Mutating a minibinder against a Woesearchaeota antitoxin-like protein

The target was the antitoxin Xre/MbcA/ParS-like toxin-binding domain-containing protein from Candidatus Woesearchaeota.

Target sequence: MEKEDIEHILKQHKKLLDKPRSCISEAEQGVLNKYNSLLNQIPKDIKDAMEGVIKEDNYVEWYYSPNEFLGKPPYESPKKEVMDTIHCIEWGIPS

Starting binder: MSHLEKFKRFASEDEWGEYKELAKKALRKVGIKDPDEYLASLPSEDEKARIYAWGANYLKYRKD

In silico complex, binder last:
């Protein structure tokens, strides 16, 4: 999936959070399906590391959005750097 | 690449004031009584950038 498509899905998904299920169009259901696909594409070991650290509702936005620790999105970053970032978030302010 | 270099690629200098305020809010939530003194005590700009990045992630994404 293209980077611009991911940004679009994240933005459109936010608009859908307040809509009743009965008001969701076929096109909007396509956005929800793509959003769930992004969630399922997060590597298992990264998803396991996020558990208990990052709110579950924020996994997709966190993994696919540019991040202040990395200077780019986690999905474009080496796994070791992503895991180190989650550790920093978990343990709070440094000594 | 340092925390400062990564942060600079993410945020322009005009945005640093906003990140400072996020960091102060996050510091208060974790029990730091004087966030301005805490930030002023940091030994380098690299550590400040690390705290700014931490504060933004704490407020936006962290599970309580």
């Amino acid at each position: 999936m293209e980077k611009e498509d991911i940004e679009h899905i994240l933005k459109q998904h936010k608009k859908l959070l307040d809509k009743p299920r009965s008001c969701i169009s076929e096109a909007e259901q396509g956005v929800l399906n793509k959003y769930n696909s992004l969630l399922n594409q997060i590597p298992k070991d990264i998803k396991d590391a996020m558990e208990g650290v990052i709110k579950e509702d924020n996994y997709v936005e966190w993994y696919y959005s540019p991040n202040e620790f990395l200077g780019k999105p986690p999905y474009e970053s080496p796994k070791k750097e992503v895991m180190d970032t989650i550790h920093c978030i978990e343990w709070g302010i440094p000594s | 690449m340092s925390h400062l270099e990564k942060f600079k690629r993410f945020a322009s200098e005009d945005e640093w004031g906003e990140y400072k305020e996020l960091a102060k809010k996050a510091l208060r939530k974790v029990g730091i009584k004087d966030p301005d003194e805490y930030l002023a005590s940091l030994p380098s700009e690299d550590e400040k950038a690390r705290i700014y990045a931490w504060g933004a992630n704490y407020l936006k994404y962290r599970k309580d």

All structures and binding effects given here, however plausible, were computed rather than measured.

1. The first mutation was Arg62 to Ile, in the binder's tail, where arginine lay against target Ile89 and hydrogen-bonded to the backbone of Ile89 and Glu90. So mutated, the binder was predicted to bind much as before, and the starting design remained the parent. Isoleucine kept the Ile89 contact without the hydrogen bonds, suggesting that these were dispensable or offset by new ones elsewhere.

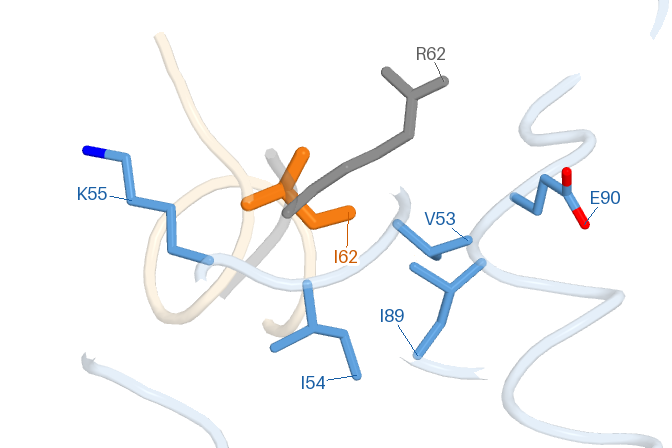
Binder Arg62 (gray) to Ile (orange), with target residues including Ile89 and Glu90 in blue. Each close-up shows one of several predicted models, with close polar atoms joined by dashes; the text counts only contacts that most of the models share.

2. Ile51 to Phe enlarged a residue in the binder's fourth helix that touched target Ile93. Our model estimated that binding hardly changed, and the parent was kept. The ring met the same Ile93, as binder Val30 now did, so either hydrophobic side chain seemed adequate.

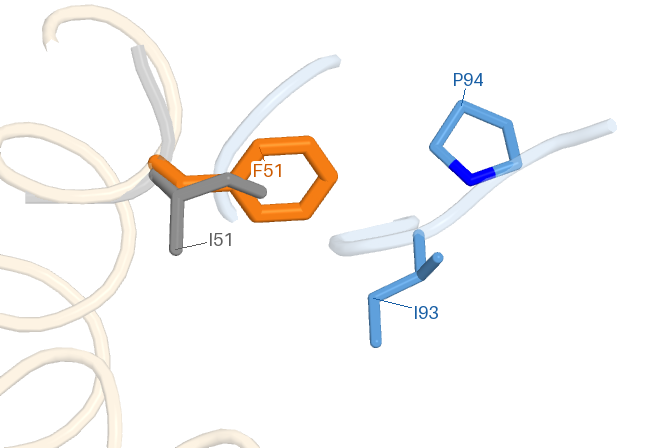
Ile51 to Phe, with target Ile93 and Pro94.

3. Ala53 to Arg put a long, charged side chain where a fourth-helix methyl group had rested on target Glu68 and Phe69. This variant's predicted binding was far weaker than the parent's. No reliable pose emerged; arginine probably lacked room, despite the opposite charge nearby.

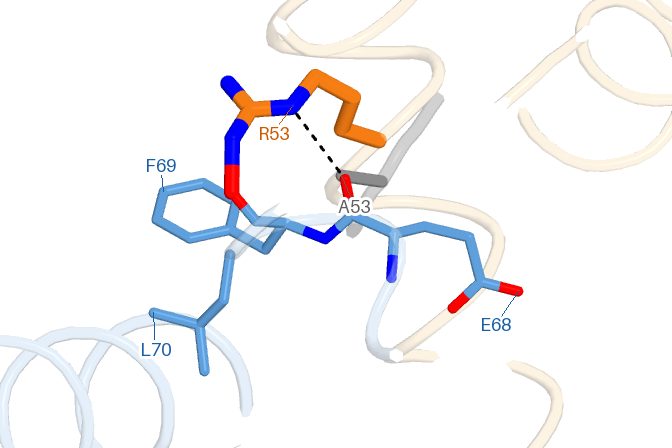
Ala53 to Arg, with target Glu68, Phe69 and Leu70.

4. Tyr19 to Lys replaced a second-helix ring that lay against target Glu68 and hydrogen-bonded to it. Set against the parent, the variant was predicted to bind more weakly. Lysine only grazed Glu68, and binder Lys6 lost its salt bridge to target Glu81. A flexible positive charge was apparently no substitute for a well-placed ring and hydroxyl.

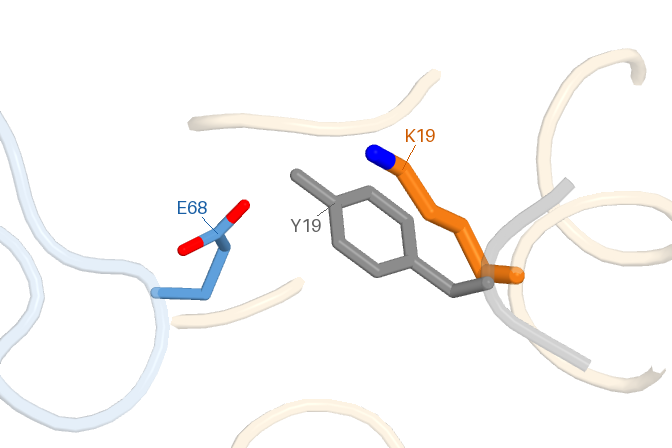
Tyr19 to Lys, with target Glu68.

5. Ala56 to Phe added bulk at another fourth-helix position touching target Glu68. The binder was now expected to bind less readily. Phenylalanine still met Glu68, but contacts shifted elsewhere, with binder Lys6 leaving target Phe69 and Glu81. A large nonpolar ring beside a carboxylate may have nudged the binder into a poorer fit.

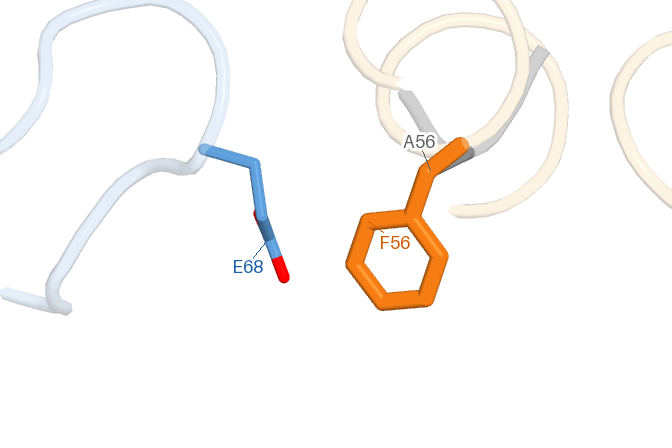
Ala56 to Phe, with target Glu68.

6. Tyr61 to Leu altered the end of the fourth helix, where tyrosine nestled against target Asn58, Glu61 and Trp62 and shared a main-chain hydrogen bond with target Lys55. Our model estimated that the mutation greatly diminished binding. The binder could not be placed with confidence, perhaps because leucine lacked the broad aromatic face needed to cover that patch.

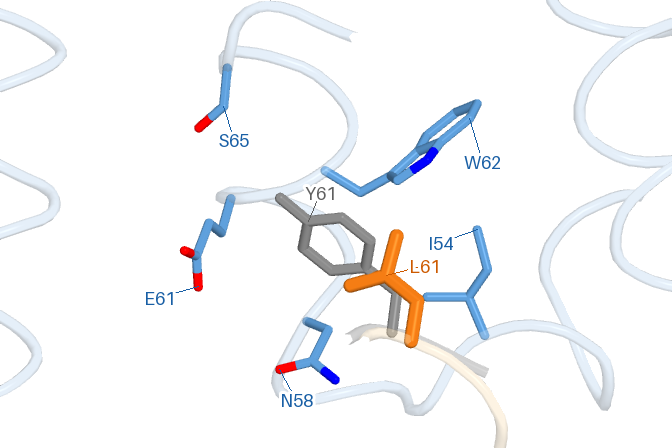
Tyr61 to Leu, with target Asn58, Glu61 and Trp62.

7. Ala53 to Leu returned to the methyl group beside target Glu68 and Phe69. For this variant, computed binding fell far below the parent's. Again no trustworthy pose appeared. Since an uncharged residue fared like arginine, size looked a likelier cause than charge.

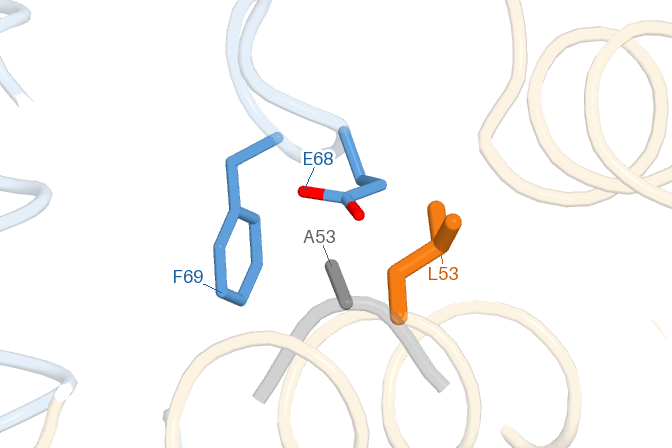
Ala53 to Leu, with target Glu68 and Phe69.

8. Arg50 to His changed a fourth-helix residue that only brushed target Phe69 and Pro94. Variant and parent were predicted to bind about equally, so the parent stayed. Histidine settled against Phe69, but the closer contact seemed to add little.

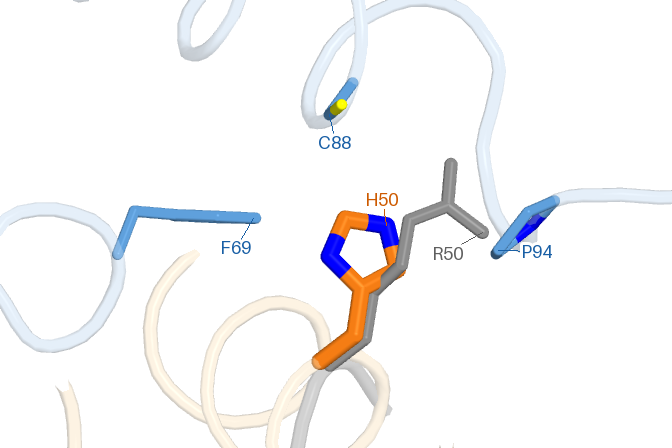
Arg50 to His, with target Phe69, Cys88 and Pro94.

9. Phe10 to Gln exchanged a first-helix ring, lying along target Pro66, Asn67 and Glu68, for an amide. The binder was now predicted to bind more readily, and became the parent. Glutamine touched target Pro66, Glu68 and Gly71 and hydrogen-bonded to the Gly71 backbone, which plausibly suited a polar partner. Elsewhere, binder His3 and Val30 gained contacts, while binder Lys6 lost its salt bridge and binder Asn57 its hydrogen bond to target Glu68.

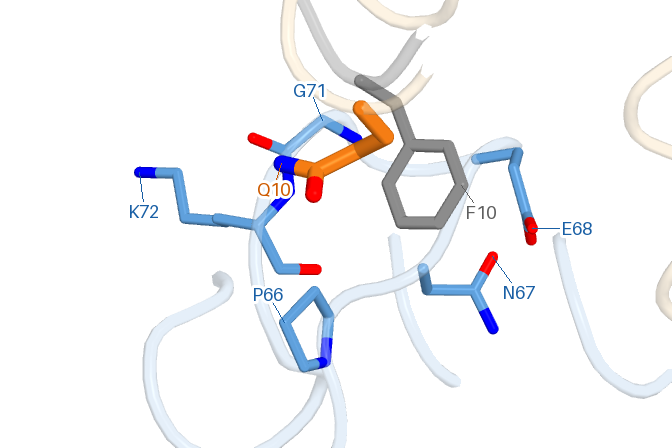
Phe10 to Gln, with target Pro66, Asn67, Glu68 and Gly71.

10. Ala53 to Lys, made in the Gln10 parent, lengthened the small residue facing target Glu68 and Phe69. Our model estimated a sharp loss of binding. It found no dependable pose, suggesting that even a flexible chain was too large for this site.

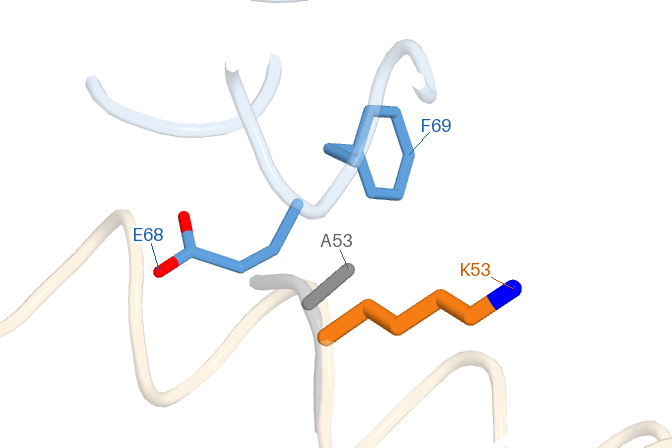
Ala53 to Lys, with target Glu68 and Phe69.

11. Lys6 to Pro replaced a first-helix side chain stretched along target Phe69, Leu70 and Gly71. This variant's binding was modelled as far weaker than the parent's. Proline scarcely reached Gly71, and binder His3 and Gln10 lost contact with target Phe69 and Glu68, respectively. Lacking a backbone amide hydrogen, proline may have distorted the helix carrying them.

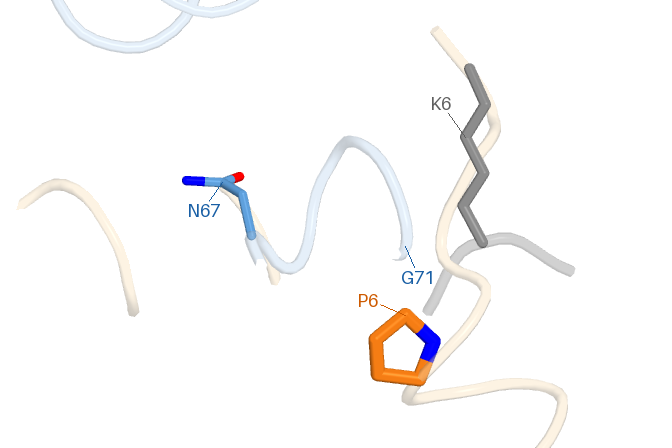
Lys6 to Pro, with target Asn67 and Gly71 and the old binder overlaid on the new pose.

12. Lys6 to Ala shortened the same side chain on target Phe69, Leu70 and Gly71. In the prediction, variant and parent bound about the same, and the parent was retained. Alanine kept only the Leu70 contact. The lysine side chain thus seemed dispensable, pointing to the backbone as the source of proline's cost.

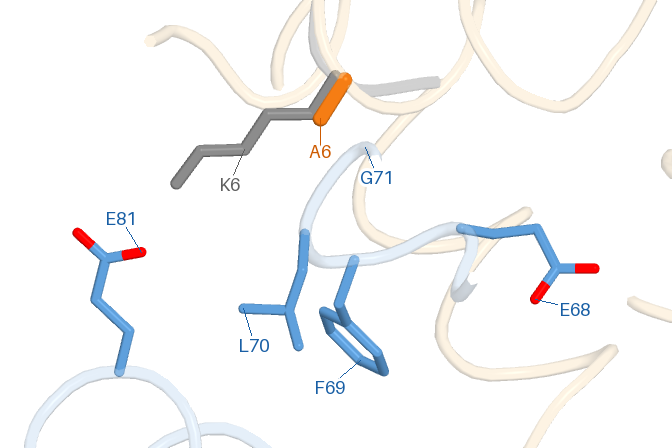
Lys6 to Ala, with target Phe69, Leu70 and Gly71.

13. Asn57 to Gln extended a fourth-helix amide that hydrogen-bonded to target Trp62 and Asn67 and touched Ile89. With this mutation the binder was expected to bind more readily, and it became the parent. Glutamine kept those contacts, pressed against Asn67 and restored the hydrogen bond to target Glu68, although binder Lys60 lost one to target Asn58. The extra methylene probably brought the amide within better reach of its partners.

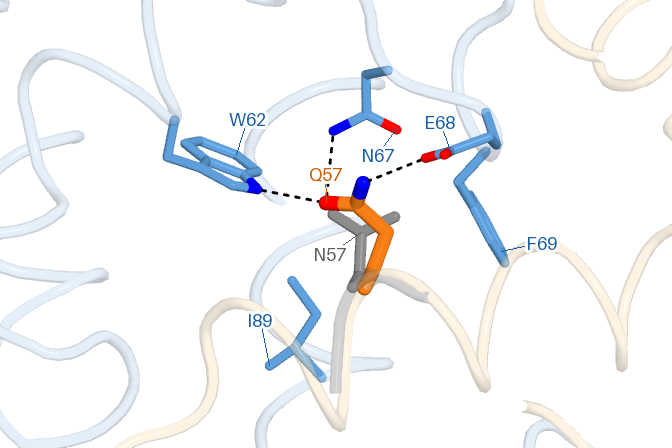
Asn57 to Gln, with target Trp62, Asn67, Glu68 and Ile89.

14. Ala53 to Tyr, in the parent carrying both glutamines, swapped the methyl against target Glu68 and Phe69 for a ring. By our model's estimate, binding dropped steeply. No convincing pose was found, as with arginine, leucine and lysine, which strengthened the case for a size limit.

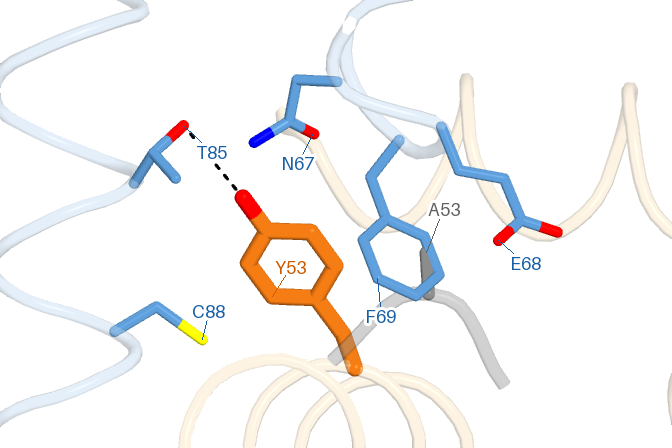
Ala53 to Tyr, with target Glu68, Phe69, Thr85 and Cys88.

15. Arg9 to Gln shortened and neutralized a first-helix residue resting on target Gly71. The binding computed for this variant was far weaker than the parent's. Glutamine made no lasting target contact, and binder His3 and Lys6 lost contacts along target Phe69 to Gly71. Arginine's reach or charge may have helped seat the helix on that loop.

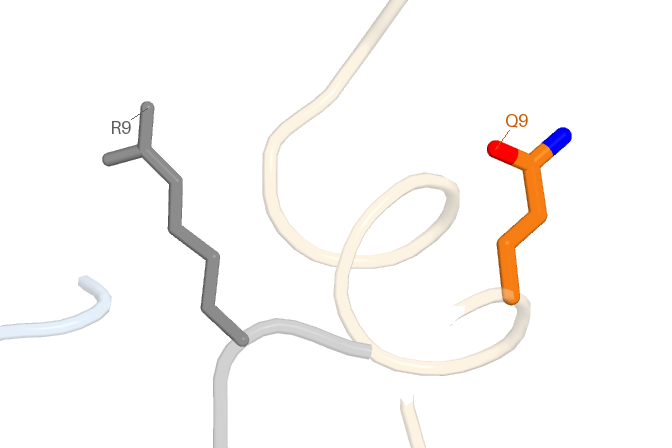
Arg9 to Gln, with the old binder overlaid on the new pose and no target residue near enough to draw.

16. Gln10 to Phe restored the original ring in place of the amide that touched target Pro66, Glu68 and Gly71 and bonded to the Gly71 backbone. Compared with the parent, the variant was predicted to bind far more weakly. The ring returned to Pro66, Asn67 and Glu68 without that bond, and binder Arg9 also left Gly71. The hold on Gly71 thus appeared important even with binder Gln57 present.

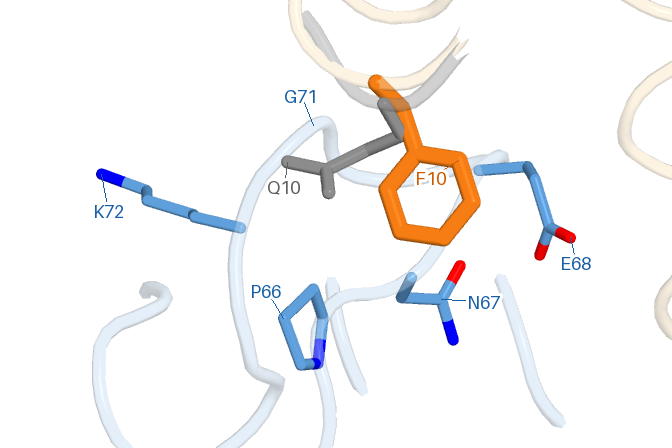
Gln10 to Phe, with target Pro66, Asn67, Glu68 and Gly71.

17. Arg62 to Leu revisited the tail residue that touched target Ile89 and bonded to the backbone of Ile89 and Glu90. The binder was now predicted to bind far less readily. Leucine moved over to target Val53 and Ile54. Isoleucine had shed the same hydrogen bonds harmlessly while staying on Ile89, so leaving Ile89 was the likelier cause, though the two variants had different parents.

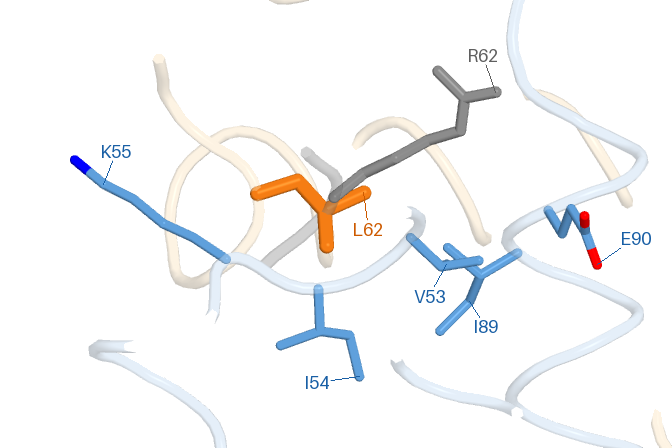
Arg62 to Leu, with target Val53, Ile54, Ile89 and Glu90.

The best design combined Phe10 to Gln with Asn57 to Gln. Its interface was modelled with confidence, and its predicted binding was far better than the starting binder's.

Final binder: MSHLEKFKRQASEDEWGEYKELAKKALRKVGIKDPDEYLASLPSEDEKARIYAWGAQYLKYRKD

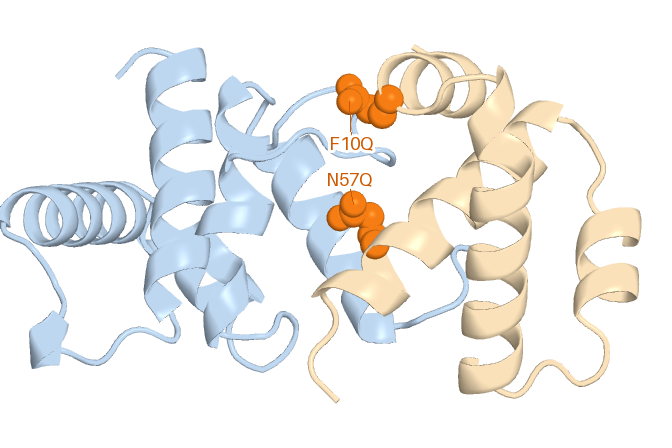
The final complex, with the target pale blue, the binder pale orange and the mutated side chains as orange spheres.

Against this target, the predictions favored well-placed amides facing the loop from Pro66 to Gly71: binder Gln10 for the backbone of target Gly71, and binder Gln57 for target Trp62, Asn67 and Glu68. They also favored keeping the binder's long Arg9 beside that loop, its Tyr19 on target Glu68, its aromatic Tyr61 against the target helix bearing Trp62, and a residue at position 62 that stays on target Ile89. Binder Trp54 and several hydrophobic residues gathered around target Ile93, although the tryptophan was never mutated to test its contribution.

Binder positions 6, 50 and 51 tolerated alanine, histidine and phenylalanine, respectively, with no predicted gain. The predictions argued against proline at position 6, a bulky ring at 56 and, most consistently, large side chains in place of Ala53, whether charged, aliphatic or aromatic.